# Mutations in a nanobody against a Sarcina acyl-CoA thioesterase

Target, an acyl-CoA thioesterase from an unclassified Sarcina (possibly one domain of it): MIEEEMMLKETVIQKANAFSAYNHIEMTVVKKDYAEVRLELVPESMNFRGTVHGGAYFTMADMCSGIVCRTDGRSYATQHASVEYLRAADGGVLTGRGRVIHRGRTSCVVEVRITTEEDKLVFIGTFQFACIGDKTKMVLPH

Starting nanobody, the first reference: QVQLQESGGGLVQAGGSLRLSCAASGSSISGSYVGWYRQAPGKQREFVAISDKSEDFYAGSVKGRFTISRDNAKNTVYLQMNSLEPEDTAVYYCNVGDRVTFYWGQGTQVTVSA

A model of the two together, with the target as the first chain:
């Protein structure tokens, strides 16, 4: 599957992903075993202390890792994630970069790193997926 | 192309210490993220430590016991492991890269006996 096809296929999937759009998370790069997403921070991204909500980091990383695991054309479900919250952030744009660290017959493990515009590391997550089918399936958007 | 060679693994008793080394060739590590990951038998590769040049971060399970460092002149990354526990038994992998390009070493075995 060429990168242009991966991007087009994933674009259709992400149109059905209202939760990521609600959180202002955009897919920016898709290629085999790799993806980038972007989060333009808004007041709703913040916790009550005025720093980025831990859930915003996690949602961003979960979306990114899902895109990455599907780049082999198969269907996946999240089984487990282990995450480290490394630095606070309070504005600007976050970039999430996901990369496969293991892909097997029944599983895929993806690491996502999130950085600020100043290239400061704010989050690391390791996401384990189970392969649940030979081809990606989706609920068609309206 | 960056090549990474880990060394310093081995067998050690619980409570002991080891220092892992990761020699890089083909590119300088001075502008890179450097890190250590591990994989125990039957488990997935997991984060241990990372440095982004200004600050070092650790998995909760190793914080206070492990220290990542680098020597830019020797183009080498280190992991000092103190107060080792049997649960630290794993293959340890060096990771070096920038925001986009990551390289992995082949791994070095650490075995901690009770």
């Amino acid at each position: 599957m060429i990168e242009e096809e991966m991007m087009l296929k994933e674009t259709v999937i992400q149109k059905a992903n209202a939760f990521s759009a609600y959180n202002h998370i955009e897919m920016t790069v898709v290629k085999k075993d790799y993806a980038e997403v972007r989060l333009e921070l808004v007041p709703e991204s913040m916790n009550f202390r005025g720093t980025v909500h831990g859930g915003a980091y996690f949602t961003m990383a979960d979306m990114c890792s899902g895109i990455v695991c599907r780049t082999d054309g198969r269907s996946y479900a999240t089984q487990h994630a282990s995450v480290e919250y490394l630095r606070a952030a309070d504005g600007g744009v976050l970039t999430g970069r996901g990369r496969v660290i293991h892909r097997g017959r029944t599983s895929c493990v993806v690491e996502v790193r999130i950085t600020t515009e100043e290239d400061k590391l704010v989050f690391i997550g390791t996401f384990q997926f189970a392969c649940i089918g030979d081809k990606t399936k989706m609920v068609l958007p309206h | 192309q960056v090549q990474l060679q880990e060394s310093g693994g081995g067998l050690v008793q619980a409570g002991g210490s080891l220092r892992l080394s990761c020699a890089a060739s083909g590119s300088s590590i001075s502008g890179s993220y450097v890190g250590w990951y591990r994989q125990a038998p039957g488990k997935q590769r997991e984060f241990v430590a990372i440095s982004d040049k200004s600050e070092d971060f650790y998995a909760g399970s190793v914080k206070g016991r492990f220290t990542i460092s680098r020597d830019n002149a020797k183009n080498t990354v280190y992991l000092q492991m103190n107060s080792l526990e049997p649960e630290d038994t794993a293959v340890y992998y060096c990771n070096v890269g920038d925001r986009v390009t990551f390289y992995w070493g082949q791994g070095t075995q650490v075995t901690v006996s009770a």

Arg113 of the target is the most distinctive residue of this site. It lies on a strand, and four residues of the starting nanobody meet it: Tyr37 and Asn95 through hydrogen bonds, Ile50 and Phe102 through packing. It is not the only basic residue here, since target residues Arg87, Arg97 and Arg99 also line the surface. Among them sit two acids, Glu111 and Asp119, and a greasy group made of Leu86, Leu121 and Ile124. A binder must therefore answer positive charge and hydrophobic surface side by side.

The starting nanobody does this with all three of its binding loops (CDRs) and part of its framework. Asp52 and Glu55 in CDR2 form salt bridges with target Arg87, while framework residue Phe47 packs on target Glu84 and Ile124. Numbers count along each sequence as shown, not by an antibody scheme.

Structures and binding outcomes alike are computed from models; no experiment has tested them. Each trial introduces one mutation into the reference, which is the best design so far by prediction.

## Trial 1: Glu55Tyr

For Glu55Tyr, binding is predicted to deteriorate relative to the reference, which stays as it is. Position 55 is in CDR2, where the glutamate forms a salt bridge with target Arg87. The tyrosine variant has no reliably modelled placement, so its new contacts cannot be read. A likely reason for the decline is the loss of negative charge opposite an arginine, which a neutral tyrosine cannot replace.

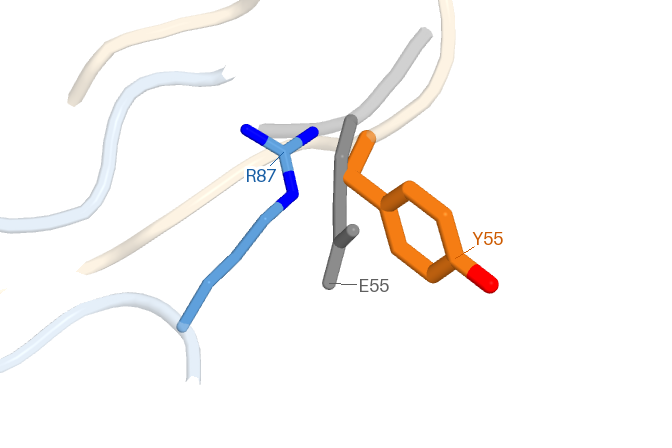
Computed close-up of Glu55Tyr with target Arg87; the old side chain is gray, the new one orange and the target blue. The close-ups each come from a single predicted structure, whose polar contacts are dashed; the text counts only contacts that most of the models share.

## Trial 2: Phe57Tyr

If the binder undergoes Phe57Tyr, its complex with the target is predicted to form far less readily, and the reference is kept. Phe57, also in CDR2, packs on target Leu86 and Arg87. The model again gives no dependable pose for the variant. Tyrosine keeps the aromatic ring and adds a hydroxyl group, so the added polarity or bulk may be what this spot tolerates poorly, though no contacts are available to confirm it.

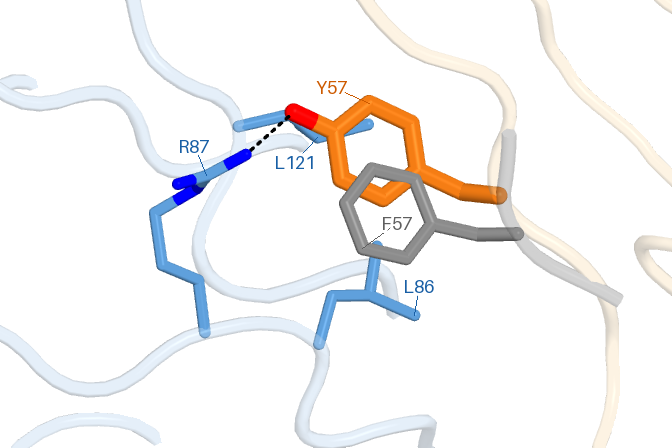
Close-up of Phe57Tyr with target residues Leu86, Arg87 and Leu121.

## Trial 3: Ser54Glu

Introducing Ser54Glu is predicted to leave binding to the target about as it was, so the reference does not change. Ser54 of CDR2 hydrogen-bonds to target Arg87 and Lys120. In its place, Glu54 forms a salt bridge with Lys120 and no longer contacts Arg87. The exchange of two hydrogen bonds for one charged pair may roughly balance out.

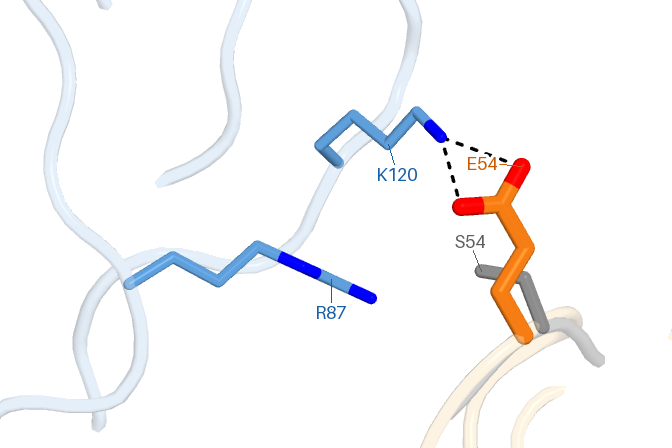
Close-up of Ser54Glu with target residues Arg87 and Lys120.

## Trial 4: Gly97Asp

As a result of Gly97Asp, affinity toward the target is predicted to be gained, and the mutant becomes the reference. Gly97 is in CDR3 and makes no steady contact with the target. Asp97 forms salt bridges with target Arg99 and Arg113, placing a negative charge where the surface is strongly basic; this is the probable source of the gain.

Other contacts shift too. Binder Tyr33 now packs on target Thr115 but loses its hydrogen bond to the Asp119 side chain, and binder Arg99 moves out of contact with target Arg97, a residue of like charge.

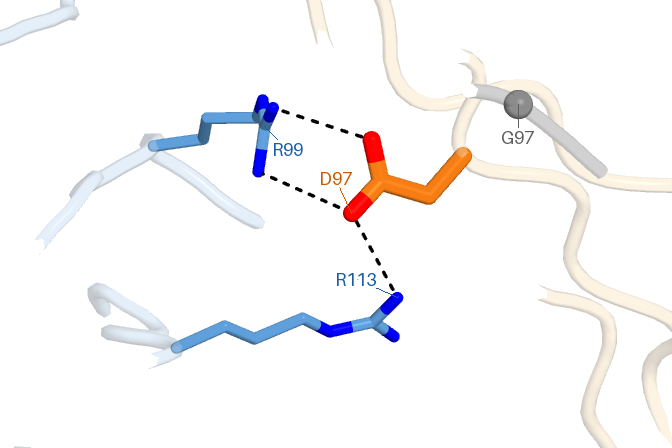
Close-up of Gly97Asp with target residues Arg99 and Arg113.

## Trial 5: Phe102Arg

When introduced into this binder, Phe102Arg is predicted to impair binding to the target, and the reference stands. Phe102 of CDR3 packs on target Arg99, Glu111 and Arg113. Arg102 gains a salt bridge with Glu111 and hydrogen bonds to the backbone of Arg97 and Glu111, while still packing on Arg99 and Arg113.

Yet its positive charge now lies close to those same two arginines, and binder Asp97 loses its salt bridge with target Arg99. Repulsion between like charges may outweigh the new bonds.

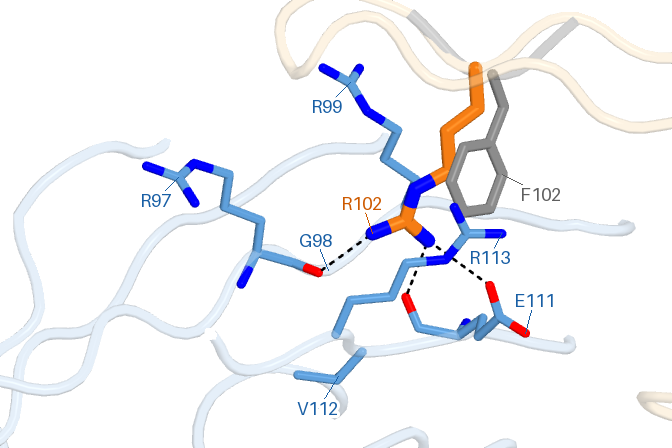
Close-up of Phe102Arg with target residues Arg97, Gly98, Arg99, Glu111, Val112 and Arg113.

## Trial 6: Asn95Met

For Asn95Met, binding is predicted to deteriorate severely relative to the reference, which is retained. Asn95 is in CDR3 and hydrogen-bonds to target Arg113. No trustworthy pose is available for the methionine variant. Methionine's side chain is greasy and lacks asparagine's amide, so it probably cannot replace that polar contact with the arginine.

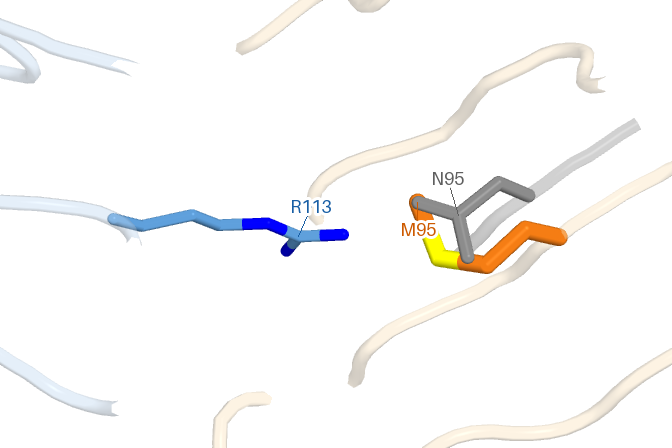
Close-up of Asn95Met with target Arg113.

## Trial 7: Phe102Tyr

If the binder undergoes Phe102Tyr, its complex with the target is predicted to form about as readily as before, and the reference remains. Tyr102 still packs on target Arg99 and Arg113. Its packing on Glu111 gives way to a hydrogen bond, and it forms another with Arg113. The aromatic ring is preserved without adding positive charge, which may explain why this change is tolerated. The extra hydrogen bonds bring no clear predicted benefit.

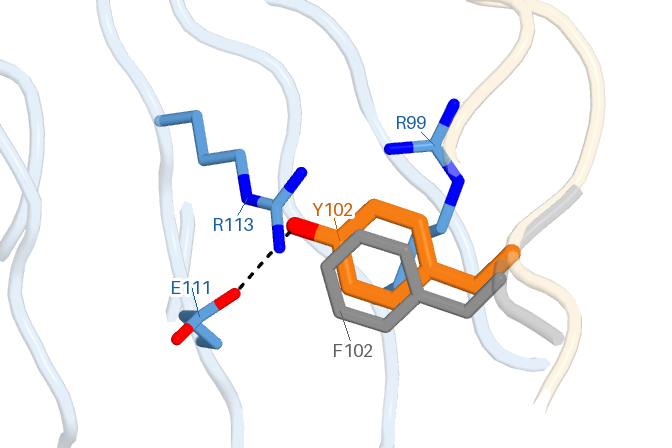
Close-up of Phe102Tyr with target residues Arg99, Glu111 and Arg113.

## Trial 8: Ile50Val

Introducing Ile50Val is predicted to leave binding to the target essentially intact, and the reference is unaltered. Ile50, in CDR2, packs on target Leu121 and Ile124 in the current reference. Val50 packs on the same two residues. Valine is slightly smaller but equally hydrophobic, so the greasy contact apparently survives the trimming.

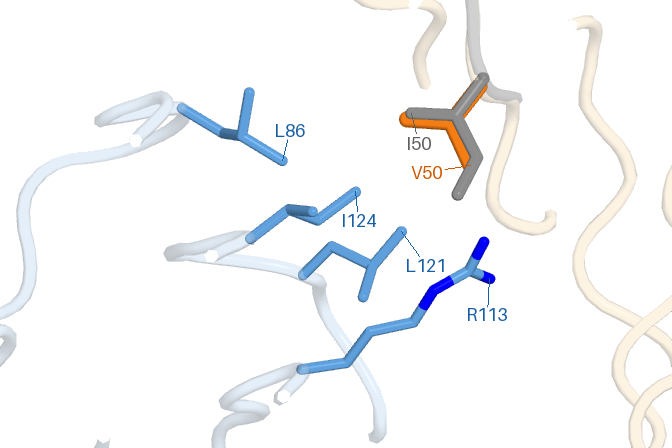
Close-up of Ile50Val with target residues Leu86, Arg113, Leu121 and Ile124.

## Trial 9: Phe102Lys

As a result of Phe102Lys, affinity toward the target is predicted to be lost, by a large margin, and the reference is kept. The phenylalanine packs on target Arg99, Glu111 and Arg113, whereas the lysine variant has no confidently modelled position. Lysine removes the aromatic ring and brings a positive charge toward two arginines, a combination that probably disfavors the complex.

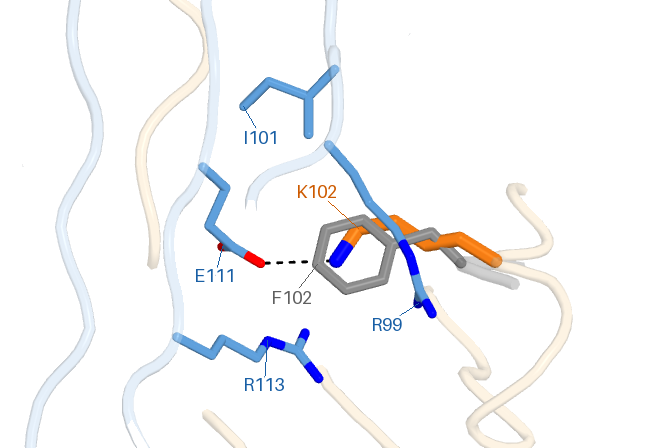
Close-up of Phe102Lys with target residues Arg99, Ile101, Glu111 and Arg113.

## Trial 10: Tyr33Phe

When introduced into this binder, Tyr33Phe is predicted to improve binding to the target by a large margin, and it is carried into the reference. Tyr33 is in CDR1, where it packs on target Thr115 and Leu121 and hydrogen-bonds to the backbone of Asp119. Phe33 gives up that hydrogen bond but packs on all three residues. The mutation removes only a hydroxyl group, so the model seems to favor a purely hydrophobic ring here, perhaps because burying the polar group costs more than its bond returns.

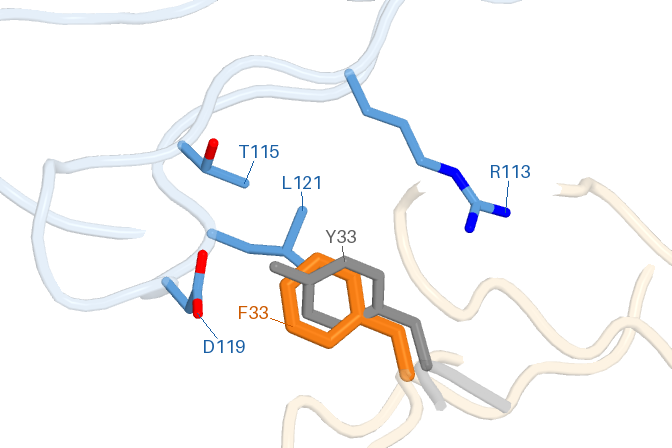
Close-up of Tyr33Phe with target residues Arg113, Thr115, Asp119 and Leu121.

## Trial 11: Val100Pro

For Val100Pro, binding is predicted to improve relative to the reference, and the mutation is carried forward. Val100 of CDR3 has no steady contact with the target in this reference. Pro100 packs on target Tyr34, and its backbone hydrogen-bonds to target Arg99. Proline also restricts the backbone, which may help hold the loop in a suitable shape.

The gain comes despite less favorable changes next door: binder Arg99 stops packing on target Asp119 and comes close to the like-charged target Arg97.

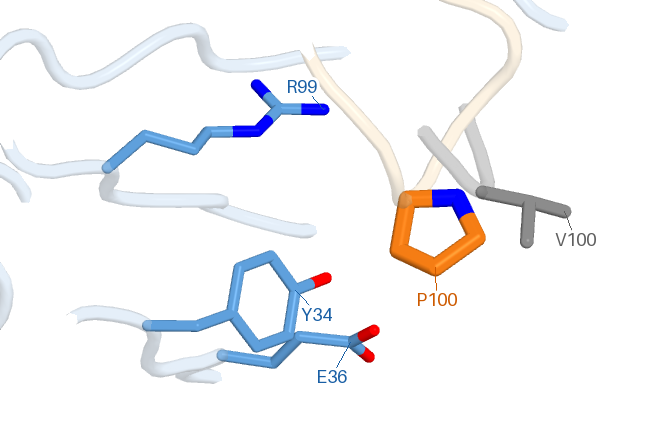
Close-up of Val100Pro with target residues Tyr34, Glu36 and Arg99.

## Trial 12: Phe33Tyr

If the binder undergoes Phe33Tyr, which restores the original residue, its complex with the target is predicted to form far less readily; the reference keeps Phe33. The phenylalanine packs on target Thr115 and Leu121. Tyr33 packs on both and on Asp119, and adds hydrogen bonds to that aspartate's backbone and side chain.

More contacts therefore accompany a much poorer prediction, which again suggests that the hydroxyl group is costly to bury. Binder Arg99 also comes close to target Arg99, a pairing of like charges.

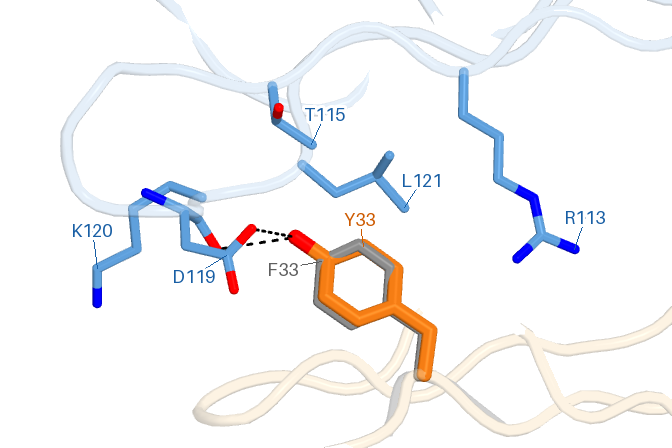
Close-up of Phe33Tyr with target residues Arg113, Thr115, Asp119, Lys120 and Leu121.

## Trial 13: Glu55Asp

Introducing Glu55Asp is predicted to leave binding to the target much the same, so the reference does not move. Asp55 retains the salt bridge with target Arg87 and also packs on it. Elsewhere, binder Gln44 no longer packs on target Gln128, nor Phe102 on target Glu111. Keeping the negative charge, even on a shorter side chain, is probably what preserves the result.

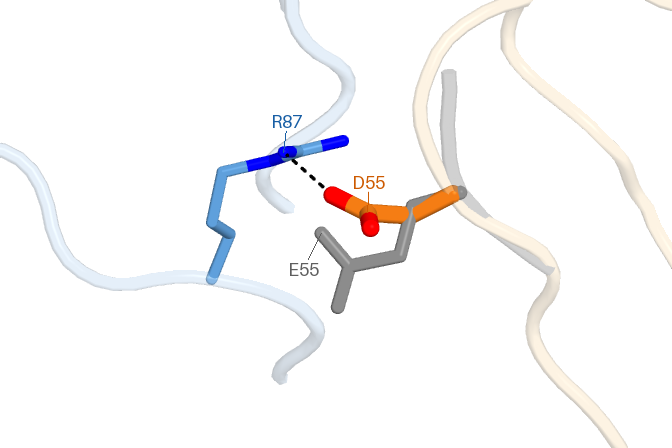
Close-up of Glu55Asp with target Arg87.

## Trial 14: Asp97Tyr

As a result of Asp97Tyr, affinity toward the target is predicted to be lost, and heavily; the reference retains Asp97. The aspartate forms salt bridges with target Arg99 and Arg113. Tyrosine is neutral and much larger, and the model cannot place it with confidence. The missing negative charge between two arginines is a likely reason, with the added bulk perhaps contributing.

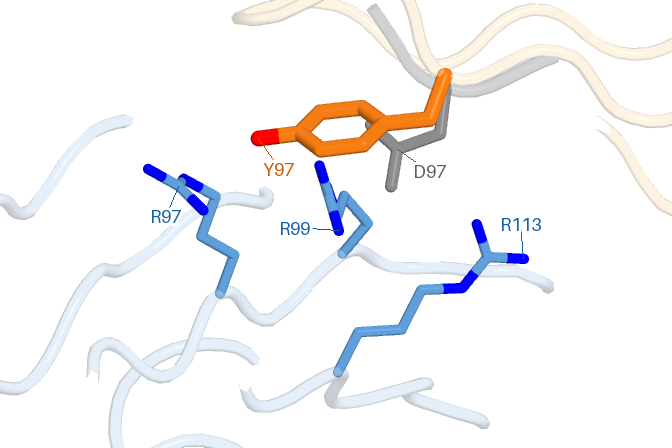
Close-up of Asp97Tyr, with the variant laid onto the earlier design's pose, and target residues Arg97, Arg99 and Arg113.

## Trial 15: Asp52Ser

When introduced into this binder, Asp52Ser is predicted to impair binding to the target severely, and the reference stays. Asp52 of CDR2 forms a salt bridge with target Arg87, hydrogen-bonds to the backbone of Leu121 and packs on that leucine. Ser52 has no steady contact with the target.

Binder Phe57 gains packing on Leu121, but Gln44 loses its packing on target Gln128 and Ile50 its packing on Arg113. The small, neutral serine probably cannot stand in for the charged aspartate.

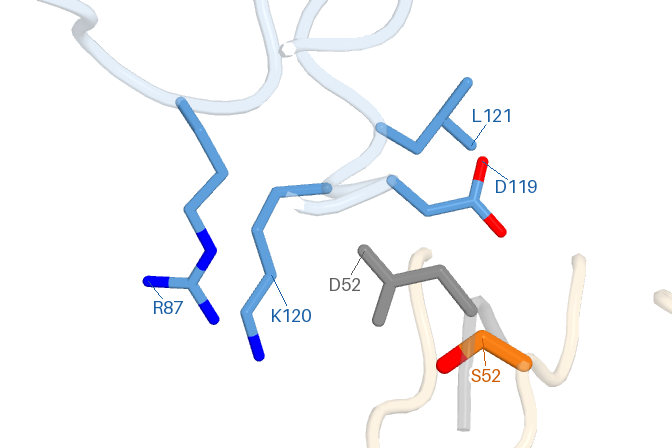
Close-up of Asp52Ser with target residues Arg87, Asp119, Lys120 and Leu121.

## Trial 16: Phe57Tyr

For Phe57Tyr, now made in the current reference, binding is predicted to deteriorate greatly, and the reference is unchanged. This time the pose can be read. Tyr57 still packs on target Leu86 but swaps Arg87 for Leu121. Binder Asp52 loses its salt bridge with Arg87 and both of its contacts with Leu121. The extra hydroxyl group seems poorly accommodated, and the neighboring acid's contacts are lost along with the original packing.

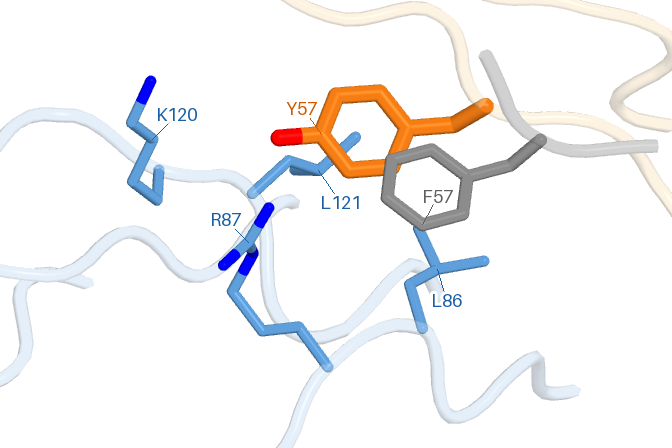
Close-up of Phe57Tyr with target residues Leu86, Arg87, Lys120 and Leu121.

## Trial 17: Phe57Thr

If the binder undergoes Phe57Thr, its complex with the target is predicted to form far less readily, and the reference holds. Thr57 packs on target Leu86 and hydrogen-bonds to Arg87, so both partners are still touched. However, binder Phe33 loses its packing on Leu121, and Ile50 its packing on Arg113. Threonine has no aromatic ring and offers less hydrophobic surface, which one hydrogen bond probably does not repay.

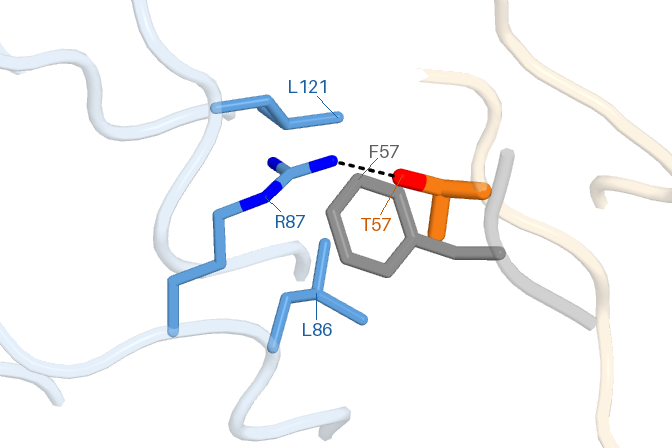
Close-up of Phe57Thr with target residues Leu86, Arg87 and Leu121.

## The final design

The best design carries Gly97Asp, Tyr33Phe and Val100Pro, and its predicted binding is far better than that of the starting nanobody. In the modelled complex, Asp97 bridges target Arg99 and Arg113, Phe33 packs on Thr115 and Leu121, and Pro100 rests against Tyr34.

Final nanobody: QVQLQESGGGLVQAGGSLRLSCAASGSSISGSFVGWYRQAPGKQREFVAISDKSEDFYAGSVKGRFTISRDNAKNTVYLQMNSLEPEDTAVYYCNVDDRPTFYWGQGTQVTVSA

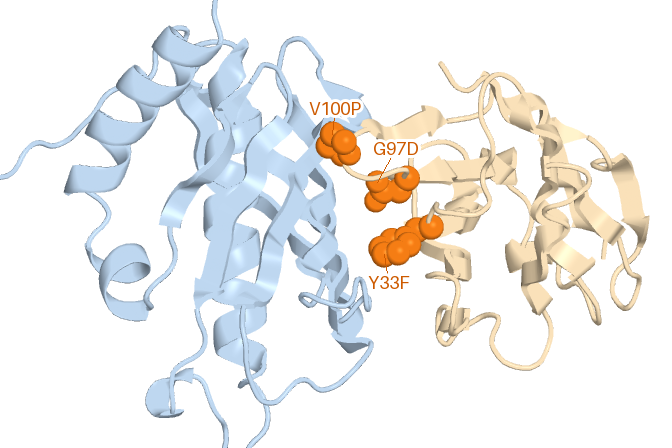
The whole final complex, with the target in pale blue, the binder in pale orange and the side chains that differ from the start as orange spheres.

## What this target wants from a binder

The predictions favor negative charge facing the target's arginines. Binder positions 52 and 55 both answer Arg87. Position 55 accepts aspartate or glutamate but not tyrosine, and aspartate at 52 fares far better than serine. At 97, aspartate is favored over both glycine and tyrosine.

They also favor rings at three positions, each with its own tolerance. Position 33 calls for phenylalanine: tyrosine is much poorer there in both directions of the exchange, even with more hydrogen bonds. Position 57 likewise wants phenylalanine over tyrosine or threonine. Position 102 takes phenylalanine or tyrosine about equally, but arginine and lysine, which bring positive charge toward target Arg99 and Arg113, are disfavored.

Asparagine suits position 95, where methionine is the only alternative tried, and proline is preferred to valine at 100. Positions 50 and 54 are more forgiving: valine can replace isoleucine, and glutamate can replace serine, with little predicted change.

The things to avoid are positive charge at 102, loss of the acids facing Arg87, and a hydroxyl group on the rings at 33 and 57. Counting contacts is a poor guide by itself, since the predictions disfavor several variants that gain hydrogen bonds or a salt bridge.